# Fitting a nanobody to a phosphopantetheine-binding protein

How does a binder grip a surface made largely of short alanines and aliphatic side chains, with polar groups scattered among them? It must cover nonpolar atoms closely without burying a charge or leaving a hydrogen-bonding group unpartnered. That is the task at this mostly helical site on a phosphopantetheine-binding protein from Acetobacter senegalensis.

Target sequence, possibly a single domain of the protein: REIVEARTPAEAALLAVWREVLGHDTIGVTDNFFEVGGDSLSALRVLALSRQLHISVQIESVLKGIPIGDAIQEQCQADSTGLVNSVAEFTSIFTDMDASKDSK

Starting nanobody: QVQLQESGGGLVQPGGSLRLSCIASGRTSGLNDFGWFRQVPGKERTFVSGINWRVGIPYYVNSVKGRFTISRDRAKNTVYLQMNSLKPEDTAVYYCAAGPNPFNLNYWGQGTQVTVSS

Structure prediction before any mutation:
Amino acid sequence: REIVEARTPAEAALLAVWREVLGHDTIGVTDNFFEVGGDSLSALRVLALSRQLHISVQIESVLKGIPIGDAIQEQCQADSTGLVNSVAEFTSIFTDMDASKDSK
Amino acid sequence: QVQLQESGGGLVQPGGSLRLSCIASGRTSGLNDFGWFRQVPGKERTFVSGINWRVGIPYYVNSVKGRFTISRDRAKNTVYLQMNSLKPEDTAVYYCAAGPNPFNLNYWGQGTQVTVSS
């Protein structure tokens, strides 16, 4: 199959996450996650690592086999409206909600 | 309040090597990604390579993969781009950029010229 290369920082960063999680680099931005060795567990690992790296990615996109290029394009459109940044902020708030640093 | 300062550019022959440095200073605590872009006069600035600061996962465009290596030194707040096997096509002004994530590399250095000439 044809390997389509990353052209943007976001595509390159997410591609690097997939390669890190899946353990090989025969992956392009038009590939379906499951066709390149992904499964439900590795999709969760992609989500977890992406959050650690501040890469907002919808878990539904990965689970639906949506390629990186399409997922990034959707993210960029949402960022221009501000919604996806709000979702990432909500995720951060959710993580901090009961783990207040003032609990001590 | 973030300041990025590049250095290491210059003139080299094809096949030669250069190492670019980018030193970050100021309020750097919100910076999670650093990267290098390049711009040929009259063209748009294009992405070259980036790295996540905490985890250190590098990412590249394919045209430089295997020839360029991005790295960081956390103690010195410095990002490096080691450029090997340089080609005339690599001639450009190279800019360091930084931001909270790969979608938002909002801080920029002044640029350093790299010229690869036979």

Every structure and change in binding described here is computed, not measured. Numbering runs sequentially along each chain rather than by an antibody scheme. Substitutions are always in the binder, and each design is made from and compared with the baseline, the best design so far.

## The rim around target Leu53 and His54

Problem: How is a design with Asn32 to Gln, Val55 to Ile and Asn101 to Asp predicted to fare against the starting baseline?

Solution: About equally, so the baseline stays. Gln32 in CDR1 adds a hydrogen bond to target His54, which Asp101 in CDR3 touches as Asn did. Ile55 in CDR2 meets target Gln52 and Leu53, just like Val. The pose shifts, and the new bond brings no evident net gain.

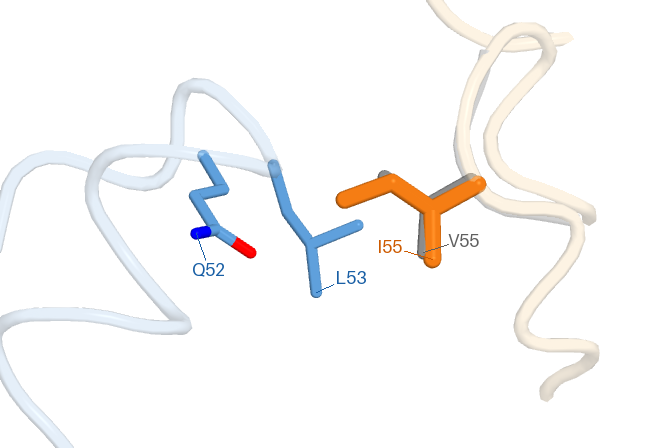
Val55 to Ile beside target Gln52 and Leu53, with the old side chain gray, the new one orange and target residues blue. Only one of the repeated predictions is pictured each time, with dashes for its possible hydrogen bonds; a bond that most other predictions lack is treated as absent in the text.

Problem: Is a design with Asn52 to His, Val55 to Tyr and Ile57 to Phe predicted to be the better binder?

Solution: Yes, far better, and it becomes the baseline. All these positions lie in CDR2. His52 keeps Asn's contact with target Leu53 and adds a hydrogen bond to His54, while Tyr55 still covers Gln52 and Leu53. Where Ile57 touched target Leu49, Phe57 lies against Ala16, Val17, Glu20 and Leu53. Broad rings plausibly cover this surface better, though the credit belongs to the set.

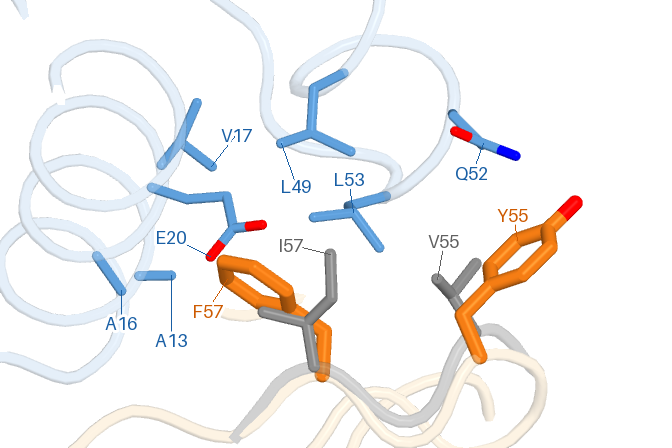
Ile57 to Phe and Val55 to Tyr, with target Ala16, Val17, Glu20, Leu49, Gln52 and Leu53.

Problem: Is Asn101 to Ser expected to bind more strongly than the baseline?

Solution: No, equivalently, and it is not kept. The shorter Ser only grazes target His54, where Asn packed, while binder Phe103 picks up target Ser56. Close packing at position 101 seems to matter little.

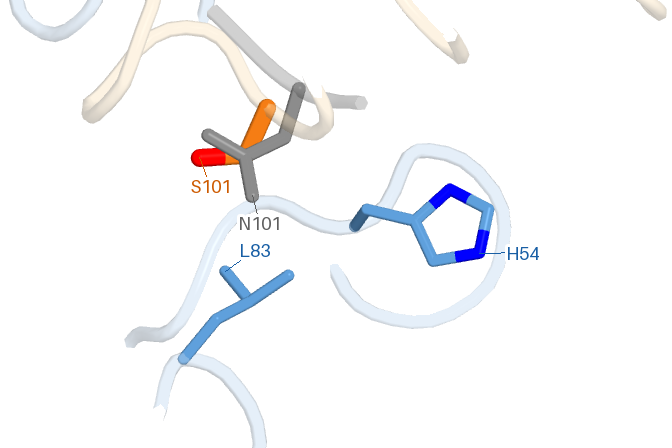
Asn101 to Ser, with target His54 and Leu83.

## The helical face from target Pro9 to Glu20

Problem: How does a design with His52 to Gln, Tyr59 to Asp and Phe103 to Met fare in the prediction?

Solution: Far worse, and it is dropped. No reliable pose emerges, so only the old contacts can guide us. His52 bonded to target His54, Tyr59 covered Pro9, Ala12 and Ala13, and Phe103 met Ala10, Ile55 and Ile72. Putting a carboxylate on Tyr59's nonpolar patch could be costly, but the substitutions cannot be separated.

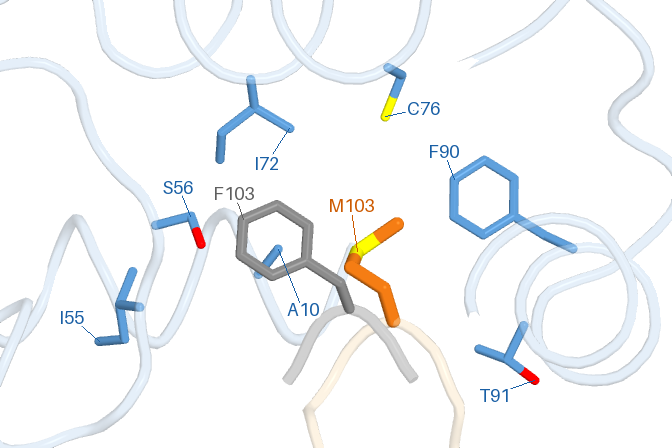
Phe103 to Met laid onto the baseline pose, with target Ala10, Ile55, Ser56, Ile72 and Cys76.

Problem: Is Phe57 to Tyr predicted to give the better binder?

Solution: No, far worse, so Phe stays. Tyr hydrogen-bonds to the backbone of target Ala16 and still touches Ala16 and Leu53, but loses Val17 and Glu20. Binder His52 also loses its bond to target His54, although Phe103 gains Ser56. Accommodating the hydroxyl probably disturbs the ring and its loop, costing more than the new bond returns.

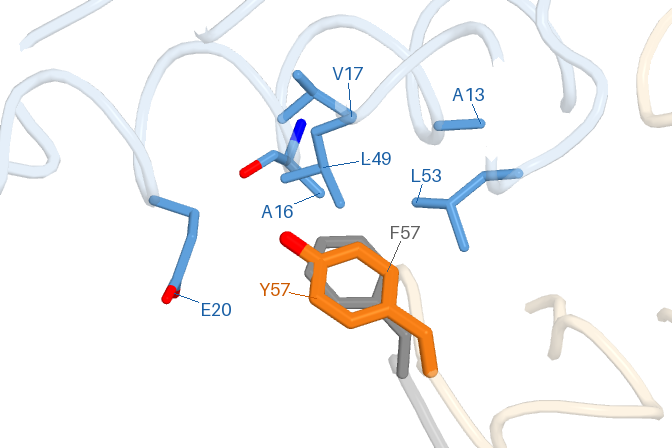
Phe57 to Tyr, with target Ala16, Val17, Glu20 and Leu53.

Problem: Do Tyr59 to Asn, Pro102 to Leu and Leu105 to Ile make a stronger predicted binder?

Solution: No, a far weaker one, which is discarded. The model cannot place it with confidence. All the original residues touched target Pro9, and Pro102 in CDR3 also met Ala10, Ala13 and Ile55. Losing Tyr's flat ring or proline's backbone restraint might each spoil that fit.

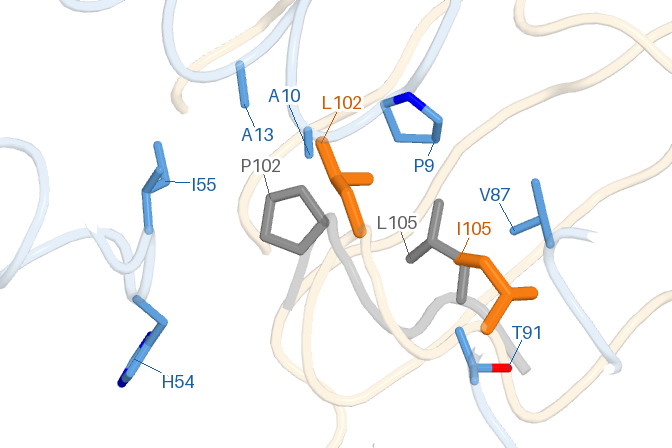
Pro102 to Leu and Leu105 to Ile laid onto the baseline pose, with target Pro9, Ala10, Ala13 and Ile55.

Problem: How is Leu105 to Lys expected to compare with the baseline?

Solution: About equally, so Leu remains. Lys barely reaches target Pro9, against which Leu packed, and binder Pro102 loses that contact too. This CDR3 position may be peripheral enough for a charge to stay in water.

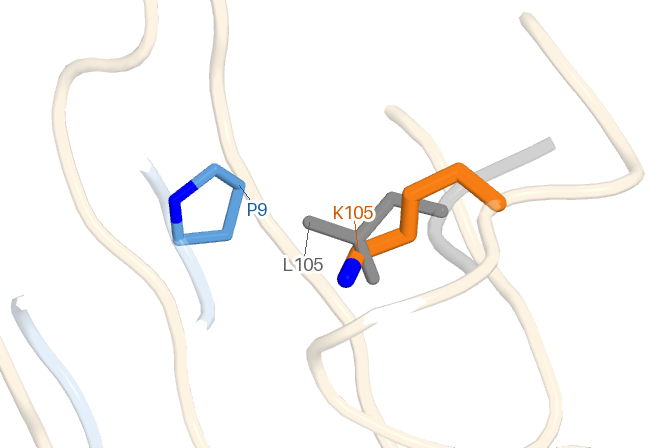
Leu105 to Lys beside target Pro9.

## The outer edges of the loops

Problem: Is a design with Tyr55 to Asn, Asn104 to Leu and Asn106 to Gln predicted to be better?

Solution: No, worse, and the baseline holds. Tyr55 covered target Gln52 and Leu53, whereas Asn only brushes Leu53, and binder His52 loses its bond to target His54. Positions 104 and 106 in CDR3 make no lasting contact before or after. The missing ring is the likeliest cause, though it is not isolated.

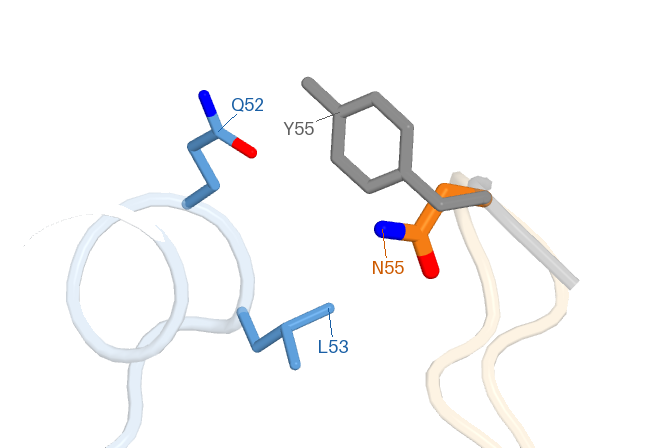
Tyr55 to Asn, with target Gln52 and Leu53.

Problem: Is Asp33 to Thr a stronger binder in the model?

Solution: Yes, stronger, and it becomes the baseline. Asp33 in CDR1 only skimmed target Leu53, and Thr has no steady target contact. Elsewhere, binder Asn32 gains a hydrogen bond to target His54, and Phe103 reaches Ser56. Removing a charge near a nonpolar side chain may help the loops settle, an indirect effect that the contacts cannot confirm.

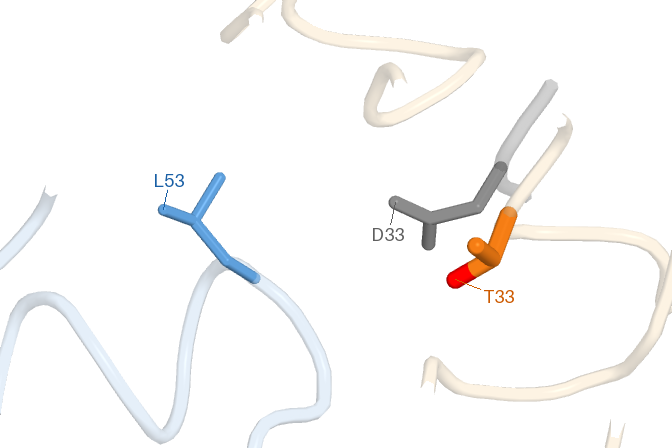
Asp33 to Thr near target Leu53.

Problem: How does Asn104 to Glu fare in the prediction?

Solution: About equally, and it is not adopted. Neither side chain holds a contact with the target, so the new charge probably faces water. Neighbouring Phe103 loses target Cys76 without evident cost.

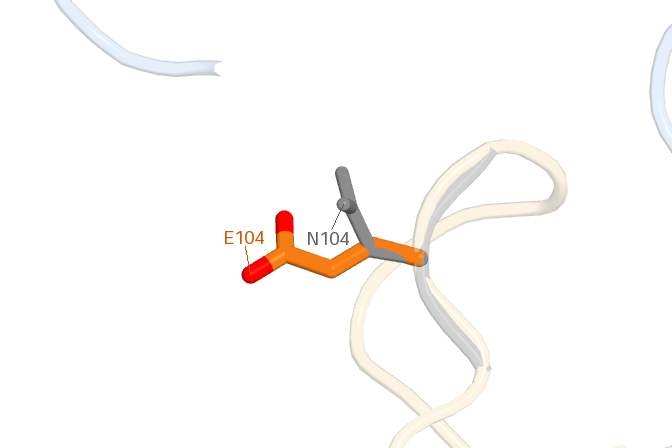
Asn104 to Glu, with no target residue near enough to draw.

## The patch around target Ala10 and Ile55

Problem: Is a design with His52 to Leu, Pro58 to Asn and Pro102 to Tyr predicted to be the better binder?

Solution: No, far worse, and it is set aside. It yields no trustworthy pose. Leu cannot make His52's hydrogen bond, and Tyr is bulky for Pro102's place against target Pro9, Ala10, Ala13 and Ile55. Pro58 hardly touched target Ala16, but may help shape CDR2. Any of these could contribute.

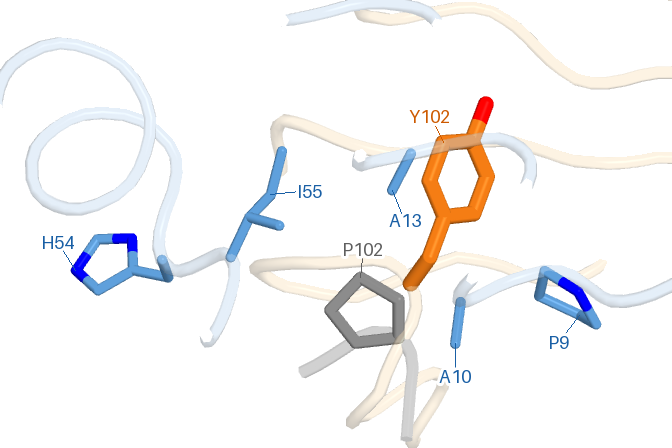
Pro102 to Tyr, with target Pro9, Ala10, Ala13, His54 and Ile55.

Problem: Does Phe103 to Leu strengthen predicted binding?

Solution: No, it is equivalent, so Phe stays. Phe touches target Ala10, Ile55, Ser56, Ile72, Gln75 and Cys76, while Leu retains only Ala10 and Gln75. The ring's wide reach apparently adds little.

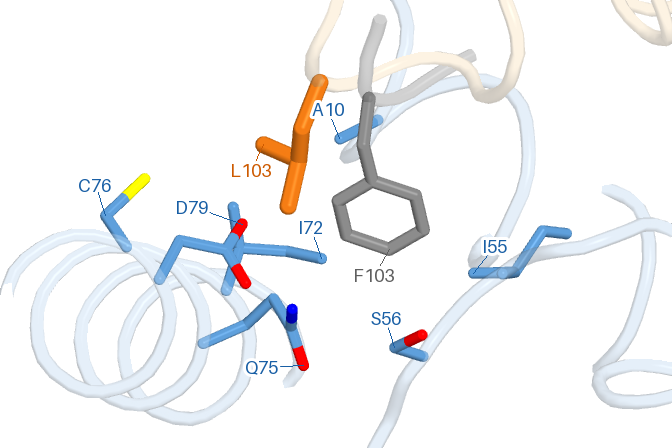
Phe103 to Leu, with target Ala10, Ile55, Ser56, Ile72, Gln75 and Cys76.

Problem: How is Phe103 to Ser predicted to fare?

Solution: About equally, leaving the baseline unchanged. Of Phe's broad patch, Ser keeps only a faint touch on target Ala10, and binder Asn32 loses its bond to target His54. The contacts do not explain this tolerance, a reminder that touching much of the target need not make a residue important.

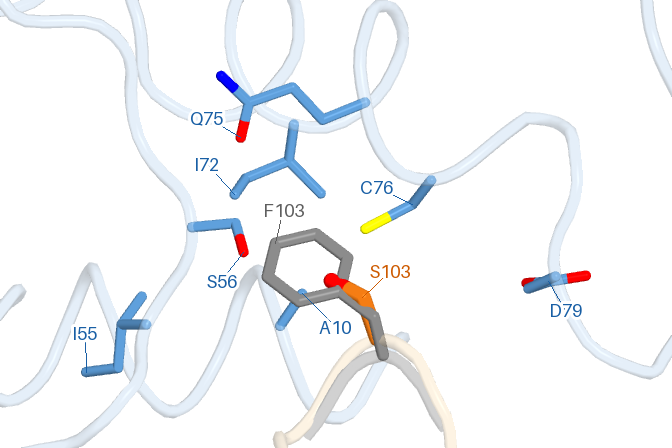
Phe103 to Ser, with target Ala10, Ile55, Ile72 and Gln75.

## Where CDR2 and CDR3 meet the target

Problem: Is a design with His52 to Asn, Tyr55 to Arg and Phe103 to Tyr predicted to be better?

Solution: No, worse, and none is kept. Asn52 bonds to the backbone of target Leu53 instead of to His54, and Arg55 keeps Leu53 but loses Gln52. Tyr103 bonds to the backbone of target Ser56 while giving up Ile55 and Cys76. Binder Asn32 and Asn101 also let go of target His54. The new backbone bonds seem not to repay these losses.

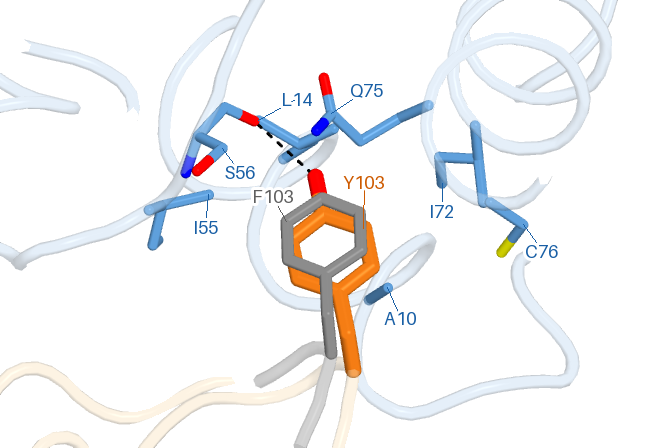
Phe103 to Tyr, with target Ala10, Ile55, Ser56, Ile72, Gln75 and Cys76.

Problem: Is His52 to Asn alone expected to bind more strongly?

Solution: No, more weakly, so His remains. Asn still rests against target Leu53, but neither it nor binder Asn32 hydrogen-bonds to His54. This isolates a benefit of His over Asn, probably because its ring can pack and reach the polar partner at once.

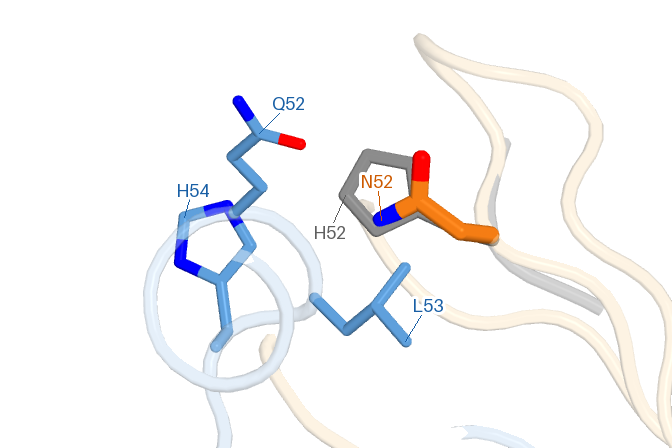
His52 to Asn, with target Gln52, Leu53 and His54.

Problem: How does a design with Phe57 to Leu, Tyr59 to Trp and Pro102 to Lys fare in the model?

Solution: Far worse, and it is dropped. No dependable pose is found. Leu offers less surface than Phe57 laid on target Ala16, Val17, Glu20 and Leu53. Trp may crowd Tyr59's place on Ala12 and Ala13, and Lys brings charge to Pro102's nonpolar patch. Their separate effects are unknown.

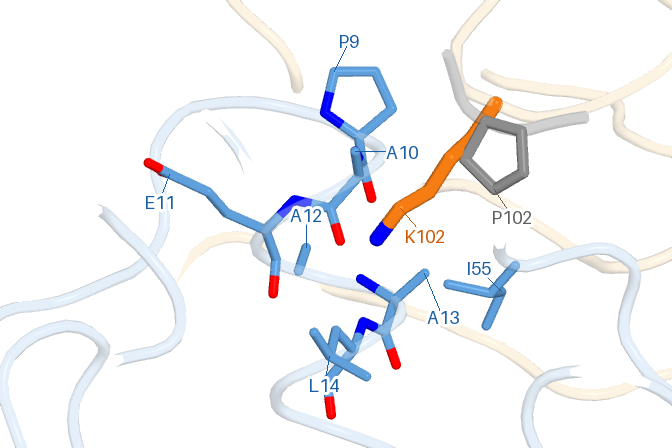
Pro102 to Lys laid onto the baseline pose, with target Pro9, Ala10, Ala13 and Ile55.

Problem: Is a design with Phe57 to Ile, Tyr59 to Lys and Pro102 to Leu predicted to be the better binder?

Solution: No, far worse, and the baseline stands. The binder again has no convincing placement. The rings that covered the target helix from Ala12 to Glu20 are gone, as is the proline against Ala10 and Ile55. Ile and Leu are still nonpolar, so shape may matter, though the charge on Lys59 could also be responsible.

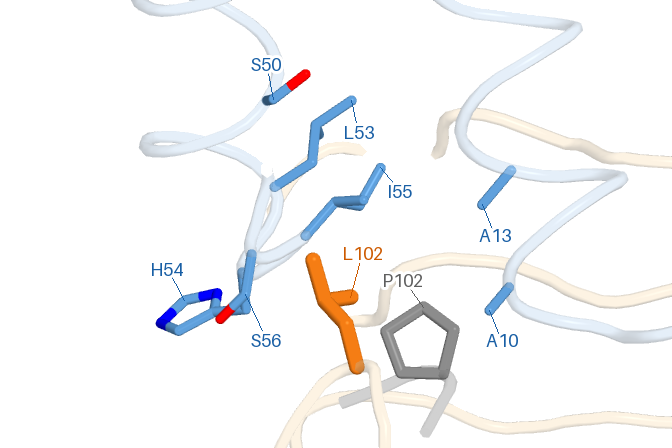
Pro102 to Leu laid onto the baseline pose, with target Ala10, Ala13, His54 and Ile55.

## What this target wants

The best design carries Asp33 to Thr, Asn52 to His, Val55 to Tyr and Ile57 to Phe. It is predicted to bind far better than the start, with a confidently modelled interface.

Final sequence: QVQLQESGGGLVQPGGSLRLSCIASGRTSGLNTFGWFRQVPGKERTFVSGIHWRYGFPYYVNSVKGRFTISRDRAKNTVYLQMNSLKPEDTAVYYCAAGPNPFNLNYWGQGTQVTVSS

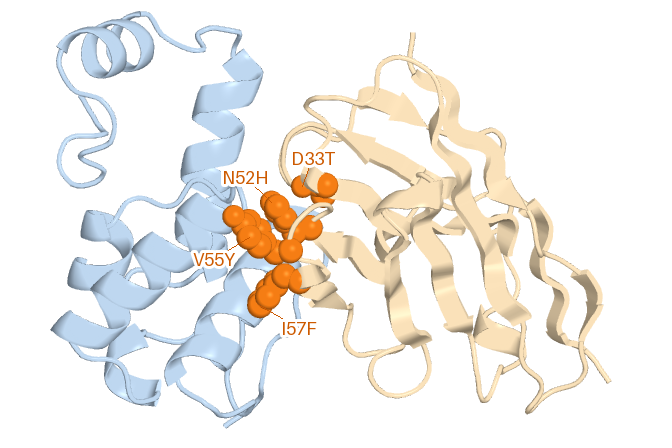
The final complex, with the target pale blue, the binder pale orange and side chains that differ from the start as orange spheres.

The predictions favor a ring-rich CDR2. Position 57 prefers Phe, without a hydroxyl, against target Ala16, Val17, Glu20 and Leu53. Position 52 prefers His to Asn, packing on target Leu53 and bonding to His54. Tyr55 over target Gln52 and Leu53 is favored too, though only combined substitutions support it. In CDR1, neutral Thr33 is preferred to Asp.

The predictions also favor keeping Tyr59 and Pro102 on the target's alanine-rich helix. Every design that replaces either loses a credible pose, although each carries other substitutions. Framework Phe37 and Phe47 cover target Pro9 and remain untested. Positions 101, 103, 104 and 105 tolerate the single substitutions tried, without gain.

What the predictions suggest avoiding is charge against the nonpolar face, loss of the well-fitted CDR2 rings, and any new hydrogen bond bought at the expense of their packing.